# Shaping a nanobody against a Crp/Fnr family regulator

The target, a Crp/Fnr family transcriptional regulator from Micromonospora (possibly one domain of it): MPGAALIELSRNDHIYRAGSPDAHVYVVERGQVKTQMVAASGKRCLLSVHVAGDLFGETALLGLERLESAIALTRTVLRRIPAARAAAVLAAEGSAGALARHLSIRLQHQQKVVADMVTMPSELRLAVCLQDLAERFGRRGPCGTRVDIALTQEDLSEMVGTTRTRVGQFLKRFRELEMVDFTPRSHLTVHEERLSEWISAAAH

The starting nanobody: EVQLVESGGGLVQAGGSLGLSCSASGLILSYNVNGWYRQAPGKQREFVARINRLGNIDYADTVKGRFTISRDNAKNTVYLQMNSLKPEDTAVYYCSSTDWFSNTYWGQGTLVTVSS

The predicted pose of the binder on its target:
């Protein structure tokens, strides 16, 4: 795509900050990105994780100010596309349907998150979150499914809507129930069947 | 409406190769976990291969080294390349896609027959 540039970011670098003018959309070539918002209270909410092939930053197509920050979770390579160029390509190729589908899937995901926040206690929300991460991003092995997304316990707390301390307590309990394994230096490992059984028993 | 359509099945001699494809409409495969399963006559449907959003791939032990799953996001299609086919690989092969709501969609299946 003409006008696109590859940019490289280190872990924890900002791609863009909330409130800043940024007239680009991004496609992940390699690595992992989170998007987050800061509430008026100062609390952070993790909105989405983006992996290779994902488009993010699409509100720039409307010329709107960023409501969220985008931050690299790992060493990341992005295709950066000027919003005007992306809009021109969408118009010329008749790709409005593909964009609408992309936005609809994003909306459905956020609607599910909202529904979970009003219908589930936070421990159950963490379990469901871990099940999703294992299914979508996991690597199955003889000792369970390793979650290959570079999220910290703080990131999990911002995704689930609880505190880092509570996430730590819930993960310790889940480990005692043999639903997860972890060490300070290792990826979180999920035992998908045990976790699924616990979720089913705890639903409602 | 969500549809998964498998193609590429047929009759093949033992030791031969066959490529299956699964085209999707009504969903975007790259947002889902995609897989292949198979069901031989008189047996339960069994896992063959899966590829998730990060591109992490898992195979059943019985096909590892012989089968390759891949995905073409631009064509919204997942593939299963089957090499070194054995009569035991004879089955109806089903494409699957699991969304973030944990709903699993299935194709109608395509028959693969491996003759000795």
């Amino acid at each position: 795509m003409p006008g696109a540039a590859l940019i490289e970011l280190s872990r924890n670098d900002h791609i863009y900050r909330a409130g800043s003018p940024d007239a680009h959309v991004y496609v992940v070539e390699r690595g992992q990105v989170k998007t987050q918002m800061v509430a008026a209270s100062g609390k952070r909410c993790l909105l989405s994780v983006h992996v290779a092939g994902d488009l993010f930053g699409e509100t720039a197509l409307l010329g709107l100010e960023r409501l969220e920050s985008a931050i690299a979770l790992t060493r990341t390579v992005l295709r950066r596309i000027p919003a005007a160029r992306a809009a021109a390509v969408l118009a010329a190729e008749g790709s409005a349907g593909a964009l609408a589908r992309h936005l609809s899937i994003r909306l459905q995901h956020q609607q599910k998150v909202v529904a979970d926040m009003v219908t589930m206690p936070s421990e159950l929300r963490l379990a469901v979150c871990l099940q999703d991460l294992a299914e979508r991003f996991g690597r199955r092995g003889p000792c369970g499914t390793r979650v290959d997304i570079a999220l910290t316990q703080e990131d999990l707390s911002e995704m689930v809507g609880t505190t880092r301390t509570r996430v730590g307590q819930f993960l310790k309990r889940f480990r005692e129930l043999e639903m997860v394994d972890f060490t300070p230096r290792s990826h979180l490992t999920v035992h998908e069947e045990r976790l699924s059984e616990w979720i089913s028993a705890a639903a409602h | 409406e969500v549809q998964l359509v498998e193609s590429g099945g047929g009759l093949v001699q033992a030791g031969g190769s066959l490529g299956l494809s699964c085209s999707a409409s009504g969903l975007i495969l790259s947002y889902n976990v995609n897989g292949w399963y198979r069901q031989a006559p008189g047996k339960q449907r069994e896992f063959v291969a899966r590829i998730n959003r990060l591109g992490n791939i898992d195979y059943a032990d019985t096909v590892k080294g012989r089968f390759t799953i891949s995905r073409d996001n631009a064509k919204n299609t997942v593939y299963l390349q089957m090499n070194s086919l054995k009569p035991e690989d004879t089955a109806v092969y089903y494409c699957s896609s699991t969304d973030w709501f944990s709903n699993t969609y299935w194709g109608q299946g395509t028959l693969v027959t491996v003759s000795s």

The site includes a helical face bearing target R101, H102, I105, Q108, H109 and K112. A stretch from D132 to R140 passes from helix into strand, with V51, D54, D148 and E192 nearby. Nanobody residues are numbered sequentially, not by an antibody scheme.

All structures and outcomes here are computed, not measured, so real binding may differ. Each step mutates the running best, initially the starting nanobody, and is compared with it.

## CDR1 and CDR2 around target R136

Are Y31F, V33Y and L54M together neutral for binding? No, they are predicted to be highly detrimental. In CDR1, Y31 hydrogen-bonds to target H102 and V33 rests against target E135. In CDR2, L54 nestles among target V51, F137, D148 and I149. The mutations remove a hydroxyl, add bulk and introduce a more flexible chain. The variant cannot be placed reliably, so its new contacts are unknown.

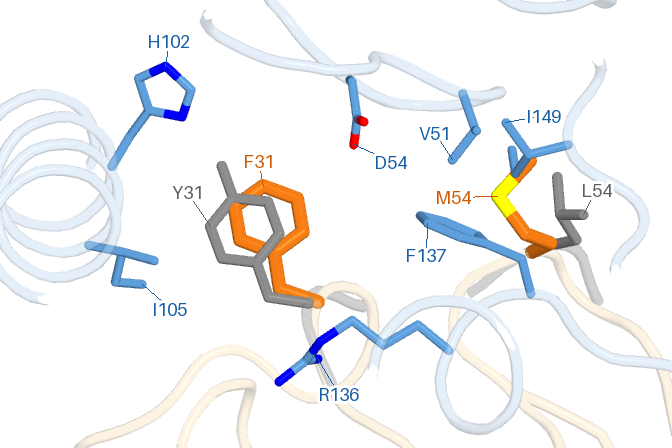
L54M and Y31F laid onto the earlier pose near target V51, H102, I105 and F137, with old side chains gray, new ones orange and target residues blue. Here and below, any dashes link polar atoms that lie close in one sampled model; some don't hold up in repeat predictions, and the text doesn't count them.

Do Y31K, V33I, L54V and T98A improve, impair or maintain binding? They likely impair it severely. Lysine replaces the ring lying against target H102 and I105, isoleucine enlarges position 33, and valine shortens the reach toward target F137. T98, in CDR3, only grazes the target. With no dependable pose, the blame cannot be divided.

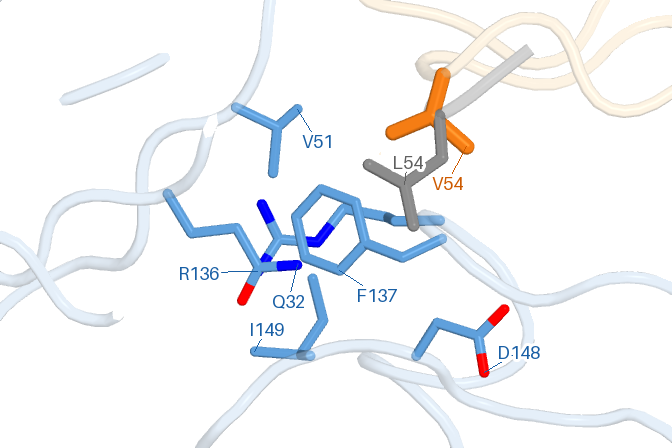
L54V beside target V51, F137, D148 and I149.

Should R50K, N52G and S102T go into affinity maturation? No, together they are expected to undermine binding badly, and no clear pose emerges. The amide of binder N52 hydrogen-bonds to the backbone of target R136 and G138, which glycine has no side chain to do. That seems the likeliest loss, since R50K keeps a positive charge near target R140 and binder S102 has no lasting contact.

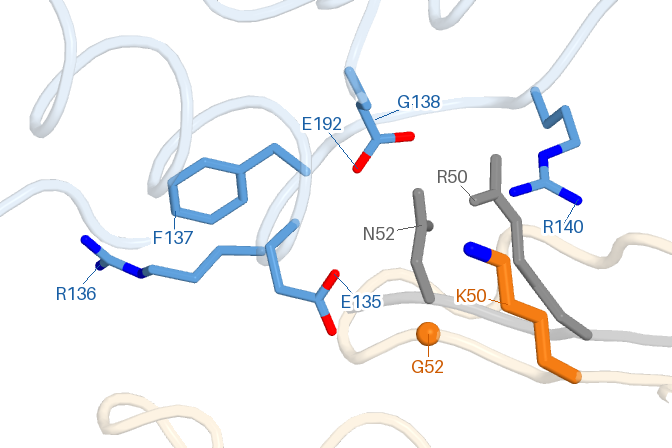
N52G and R50K near target R136, G138, R140 and E192.

Does R53I make a better or a worse binder? A much worse one, by prediction. Binder R53 forms a salt bridge with target D54, lies along R136 and F137, and shares a backbone hydrogen bond with R136. Isoleucine offers neither the charge nor the reach. This mutation alone makes the pose uncertain, suggesting that the arginine is an anchor.

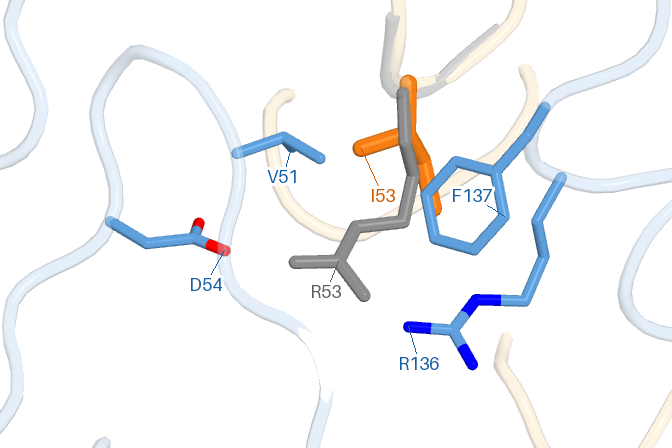
R53I among target V51, D54, R136 and F137.

Is it true that the V33Y variant and the running best bind about equally? No, the variant is predicted to bind far worse, with no settled pose. Valine sits against target E135, where a tyrosine ring probably lacks room. This mutation could by itself account for the first step's result.

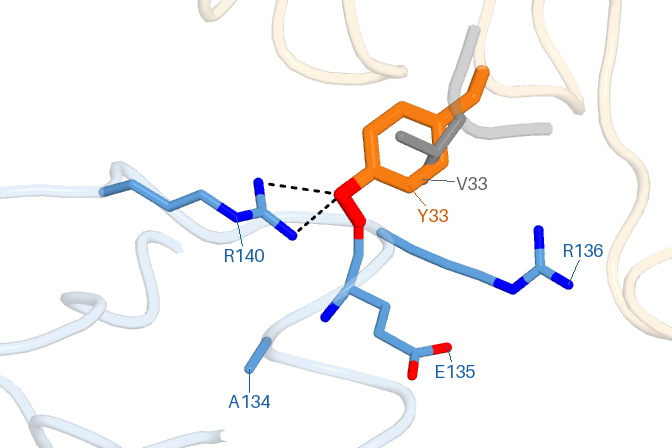
V33Y beside target A134, E135, R136 and R140.

## The helical face and the strand edge

Is the combination of I28E, L54M and W100D neutral? No, it is computed to be very harmful and leaves the pose unresolved. Binder I28 touches target R101 and I105, while W100 in CDR3 covers H109, K112 and R136. Acids might seem suited to these basic neighbors, but they give up broad nonpolar surfaces and are costly to bury. The part L54M plays remains unknown.

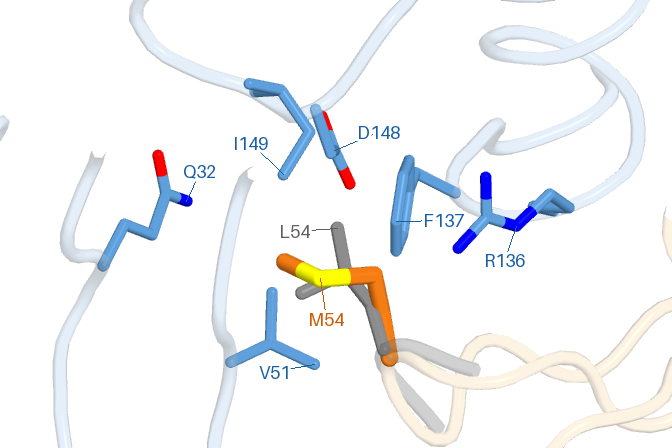
L54M near target V51, F137, D148 and I149.

What do L27W, I28W, N52Y and N56E do to binding? They likely weaken it greatly, and the variant finds no convincing placement. The tryptophans add bulk where CDR1 meets target R101. Binder N52 and N56 both hydrogen-bond to the target backbone between R136 and G138, and N56 also bonds to R139 and D148. Tyrosine may crowd this stretch, and glutamate may be repelled by D148.

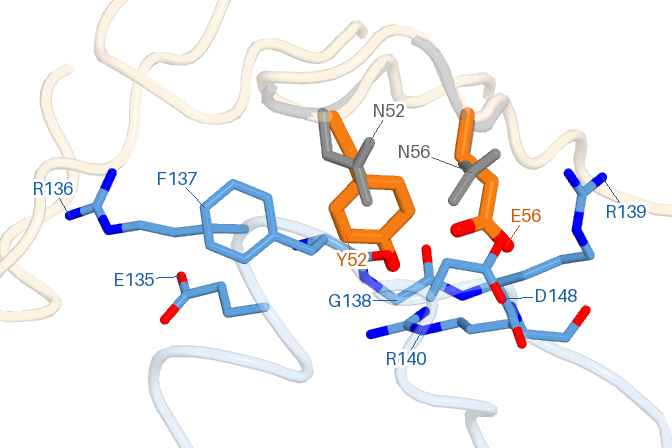
N56E and N52Y laid onto the earlier pose, along target E135 to R140 and D148.

Do L27D, N56H, T98K and F101S belong in affinity maturation? Yes, they are predicted to boost binding, and all four enter the running best. Where T98 only brushed target E135, K98 forms a salt bridge with it. H56 gives up the asparagine's bonds to the target backbone and R139, but still lies against G138 and R139 and bonds to D148. S101 barely reaches target Q108 and K112, where the phenylalanine rested, and D27 makes no lasting contact.

Elsewhere, binder R50 gains a salt bridge with target E192, R53 comes near the like-charged target R136, I28 loosens from the helix, and L54 leaves target I149. The new charge pairs plausibly explain the gain, though no mutation is tested alone.

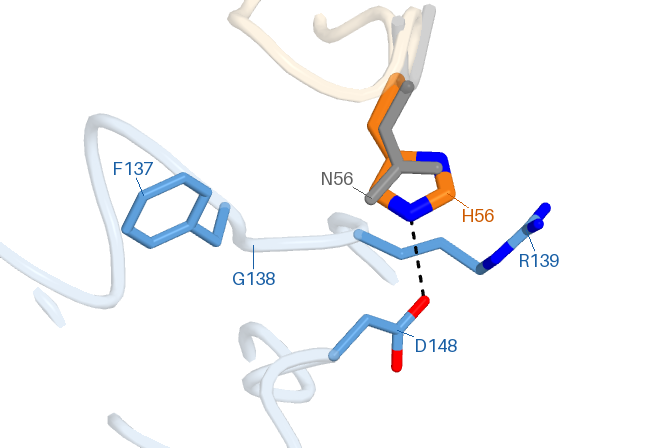
N56H beside target F137, G138, R139 and D148.

Is the binder better or worse with R50V, R53F and L54I? Far worse, according to the prediction, which gives no trustworthy pose. Removing both CDR2 arginines removes the salt bridges to target E192 and D54, while isoleucine reshapes the contact with V51 and F137. As with R53I, a nonpolar side chain seems a poor substitute beside an acid.

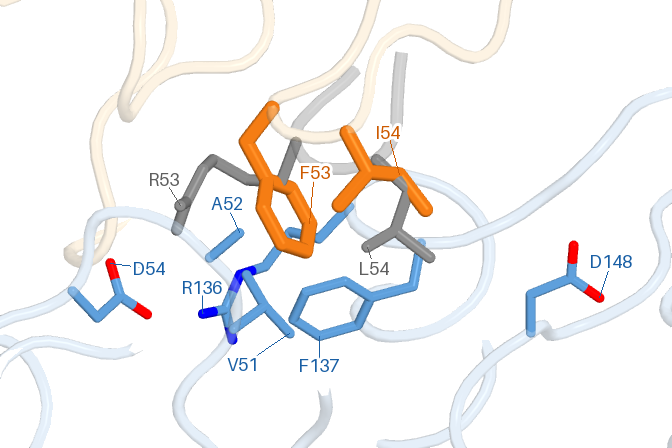
R53F and L54I laid onto the earlier pose near target V51, D54, R136 and F137.

## CDR3 and the loops beside it

Does a variant with G26P, I57T and W100Y bind about as well as the running best? No, it is predicted to bind better, and all three are carried forward. P26 meets target R101, which the glycine did not steadily touch, and may stiffen CDR1. Position 57 has no stable contact before or after. Y100 keeps the tryptophan's contacts with target H109 and R136 but drops those it had by now with I105 and R106. The contacts do not reveal which mutation helps.

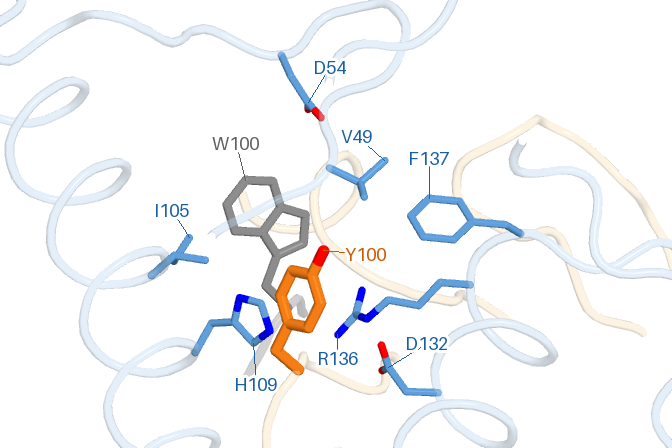
W100Y among target I105, H109, D132 and R136.

Is Y100H a neutral mutation? No, it is predicted to be beneficial, and it joins the running best. Like tyrosine, histidine lies against target H109 and R136. It also hydrogen-bonds to H109, D132 and R136, and its backbone bonds to H109. A compact ring that can both donate and accept hydrogen bonds appears to suit this polar spot, outweighing a little lost contact between binder H56 and target D148.

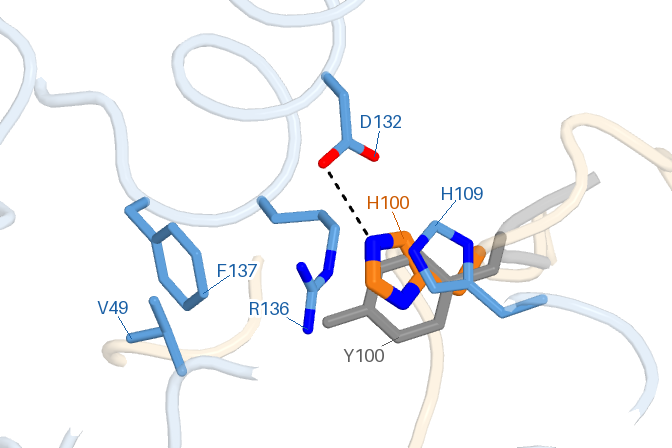
Y100H among target H109, D132, R136 and F137.

Would N52S, K98R and S101F improve, impair or maintain binding? They would likely impair it sharply, and the pose becomes unreliable. Serine may be too short to copy the bonds from N52 to the target backbone, now at E135, R136 and G138. Arginine keeps the charge facing target E135 but changes its geometry, and phenylalanine restores bulk beside Q108. Any of these could contribute.

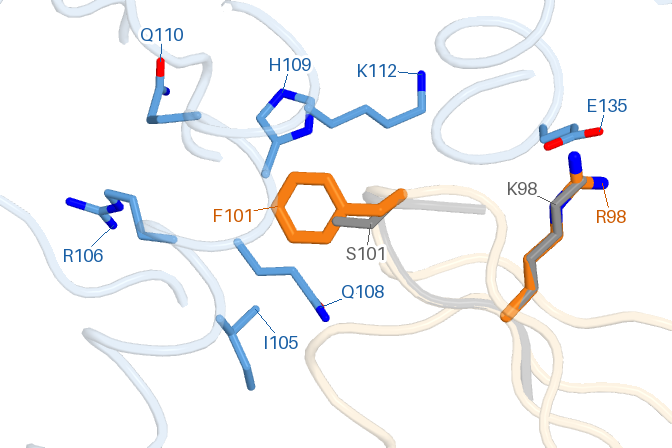
S101F and K98R laid onto the earlier pose near target Q108, H109, K112 and E135.

Should D27W, I28R, D58T and S101P be taken into affinity maturation? No, they are expected to weaken binding greatly. W27 gains contact with target R101, but R28 loses the isoleucine's light touch on the helix. T58 still meets target R140, without the aspartate's salt bridge. P101 sits against target D132, whereas the serine touched Q108. Binder H100 also loses its hydrogen bonds to target H109, and Y31 leaves target I105. The lost polar bonds probably outweigh the added packing.

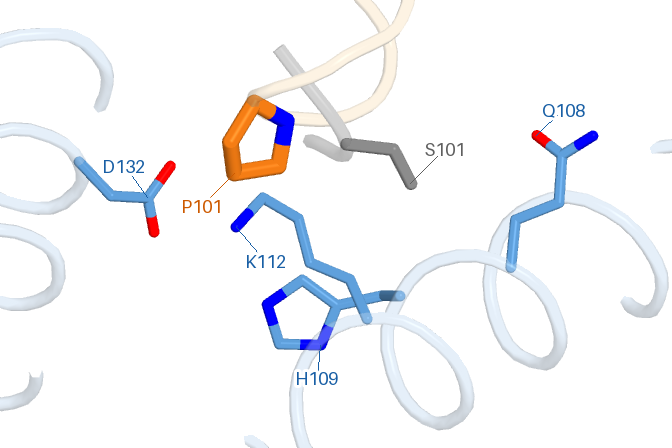
S101P near target Q108, H109, K112 and D132.

Does S101Y give a better or a worse binder? A worse one, as modelled. Serine simply touches target Q108, while tyrosine also bonds to its backbone and reaches K112, and binder H56 regains packing against target D148. However, binder H100 loses its backbone bond to target H109, and R50 loses its salt bridge with target E192. The larger ring may shift the nanobody, trading good contacts for lesser ones.

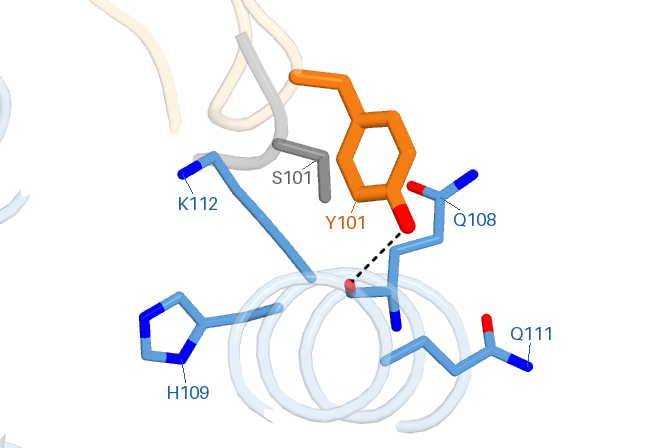
S101Y beside target Q108, H109, Q111 and K112.

Is it true that D27E, Y31F, R50P and R53P leave binding about the same? No, predicted binding is far worse, and the pose is in doubt. The CDR1 mutations look mild, since D27 only skims target R101 and Y31 now leans on H102 and I105 without its earlier hydrogen bond. The prolines remove the salt bridges to target E192 and D54 and may distort CDR2, making them the likelier cause.

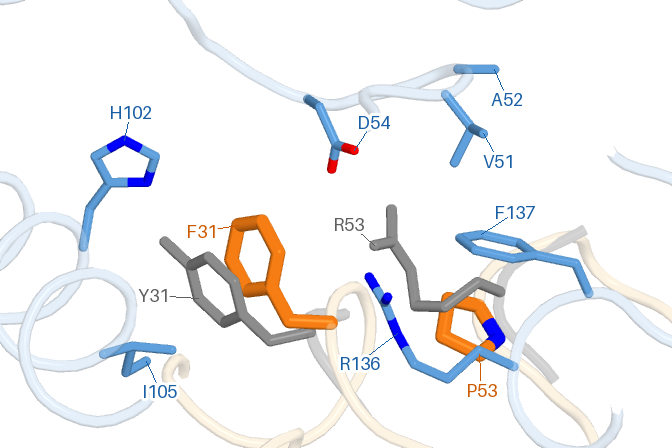
Y31F and R53P laid onto the earlier pose near target D54, H102, I105 and R136.

## What this target wants

The overall best carries G26P, L27D, N56H, I57T, T98K, W100H and F101S. It has a confidently modelled interface and is predicted to bind far better than the start.

Its sequence: EVQLVESGGGLVQAGGSLGLSCSASPDILSYNVNGWYRQAPGKQREFVARINRLGHTDYADTVKGRFTISRDNAKNTVYLQMNSLKPEDTAVYYCSSKDHSSNTYWGQGTLVTVSS

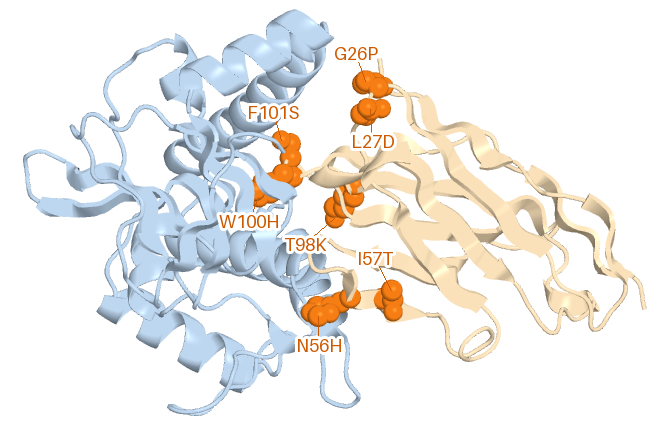
The final complex, with the target pale blue, the binder pale orange and side chains that differ from the start shown as orange spheres.

The predictions favor a binder that surrounds target R136 and pairs with the charges nearby. Single mutations give the firmest guidance: arginine at binder 53 to reach target D54, histidine at 100 to bond with target H109, D132 and R136, and compact side chains at 33 and 101.

With less direct evidence, they favor binder K98, R50 and D58 opposite target E135, E192 and R140. Binder N52 holds the target backbone and H56 bonds to target D148. Binder L54 covers target V51 and F137, while Y31 and P26 rest on the helical face.

The predictions argue against tyrosine at 33 or 101 and a nonpolar residue at 53. More tentatively, they discourage replacing N52, putting an acid at 100 or adding prolines to CDR2. An extra contact seems worthwhile only if the existing salt bridges and hydrogen bonds largely survive it.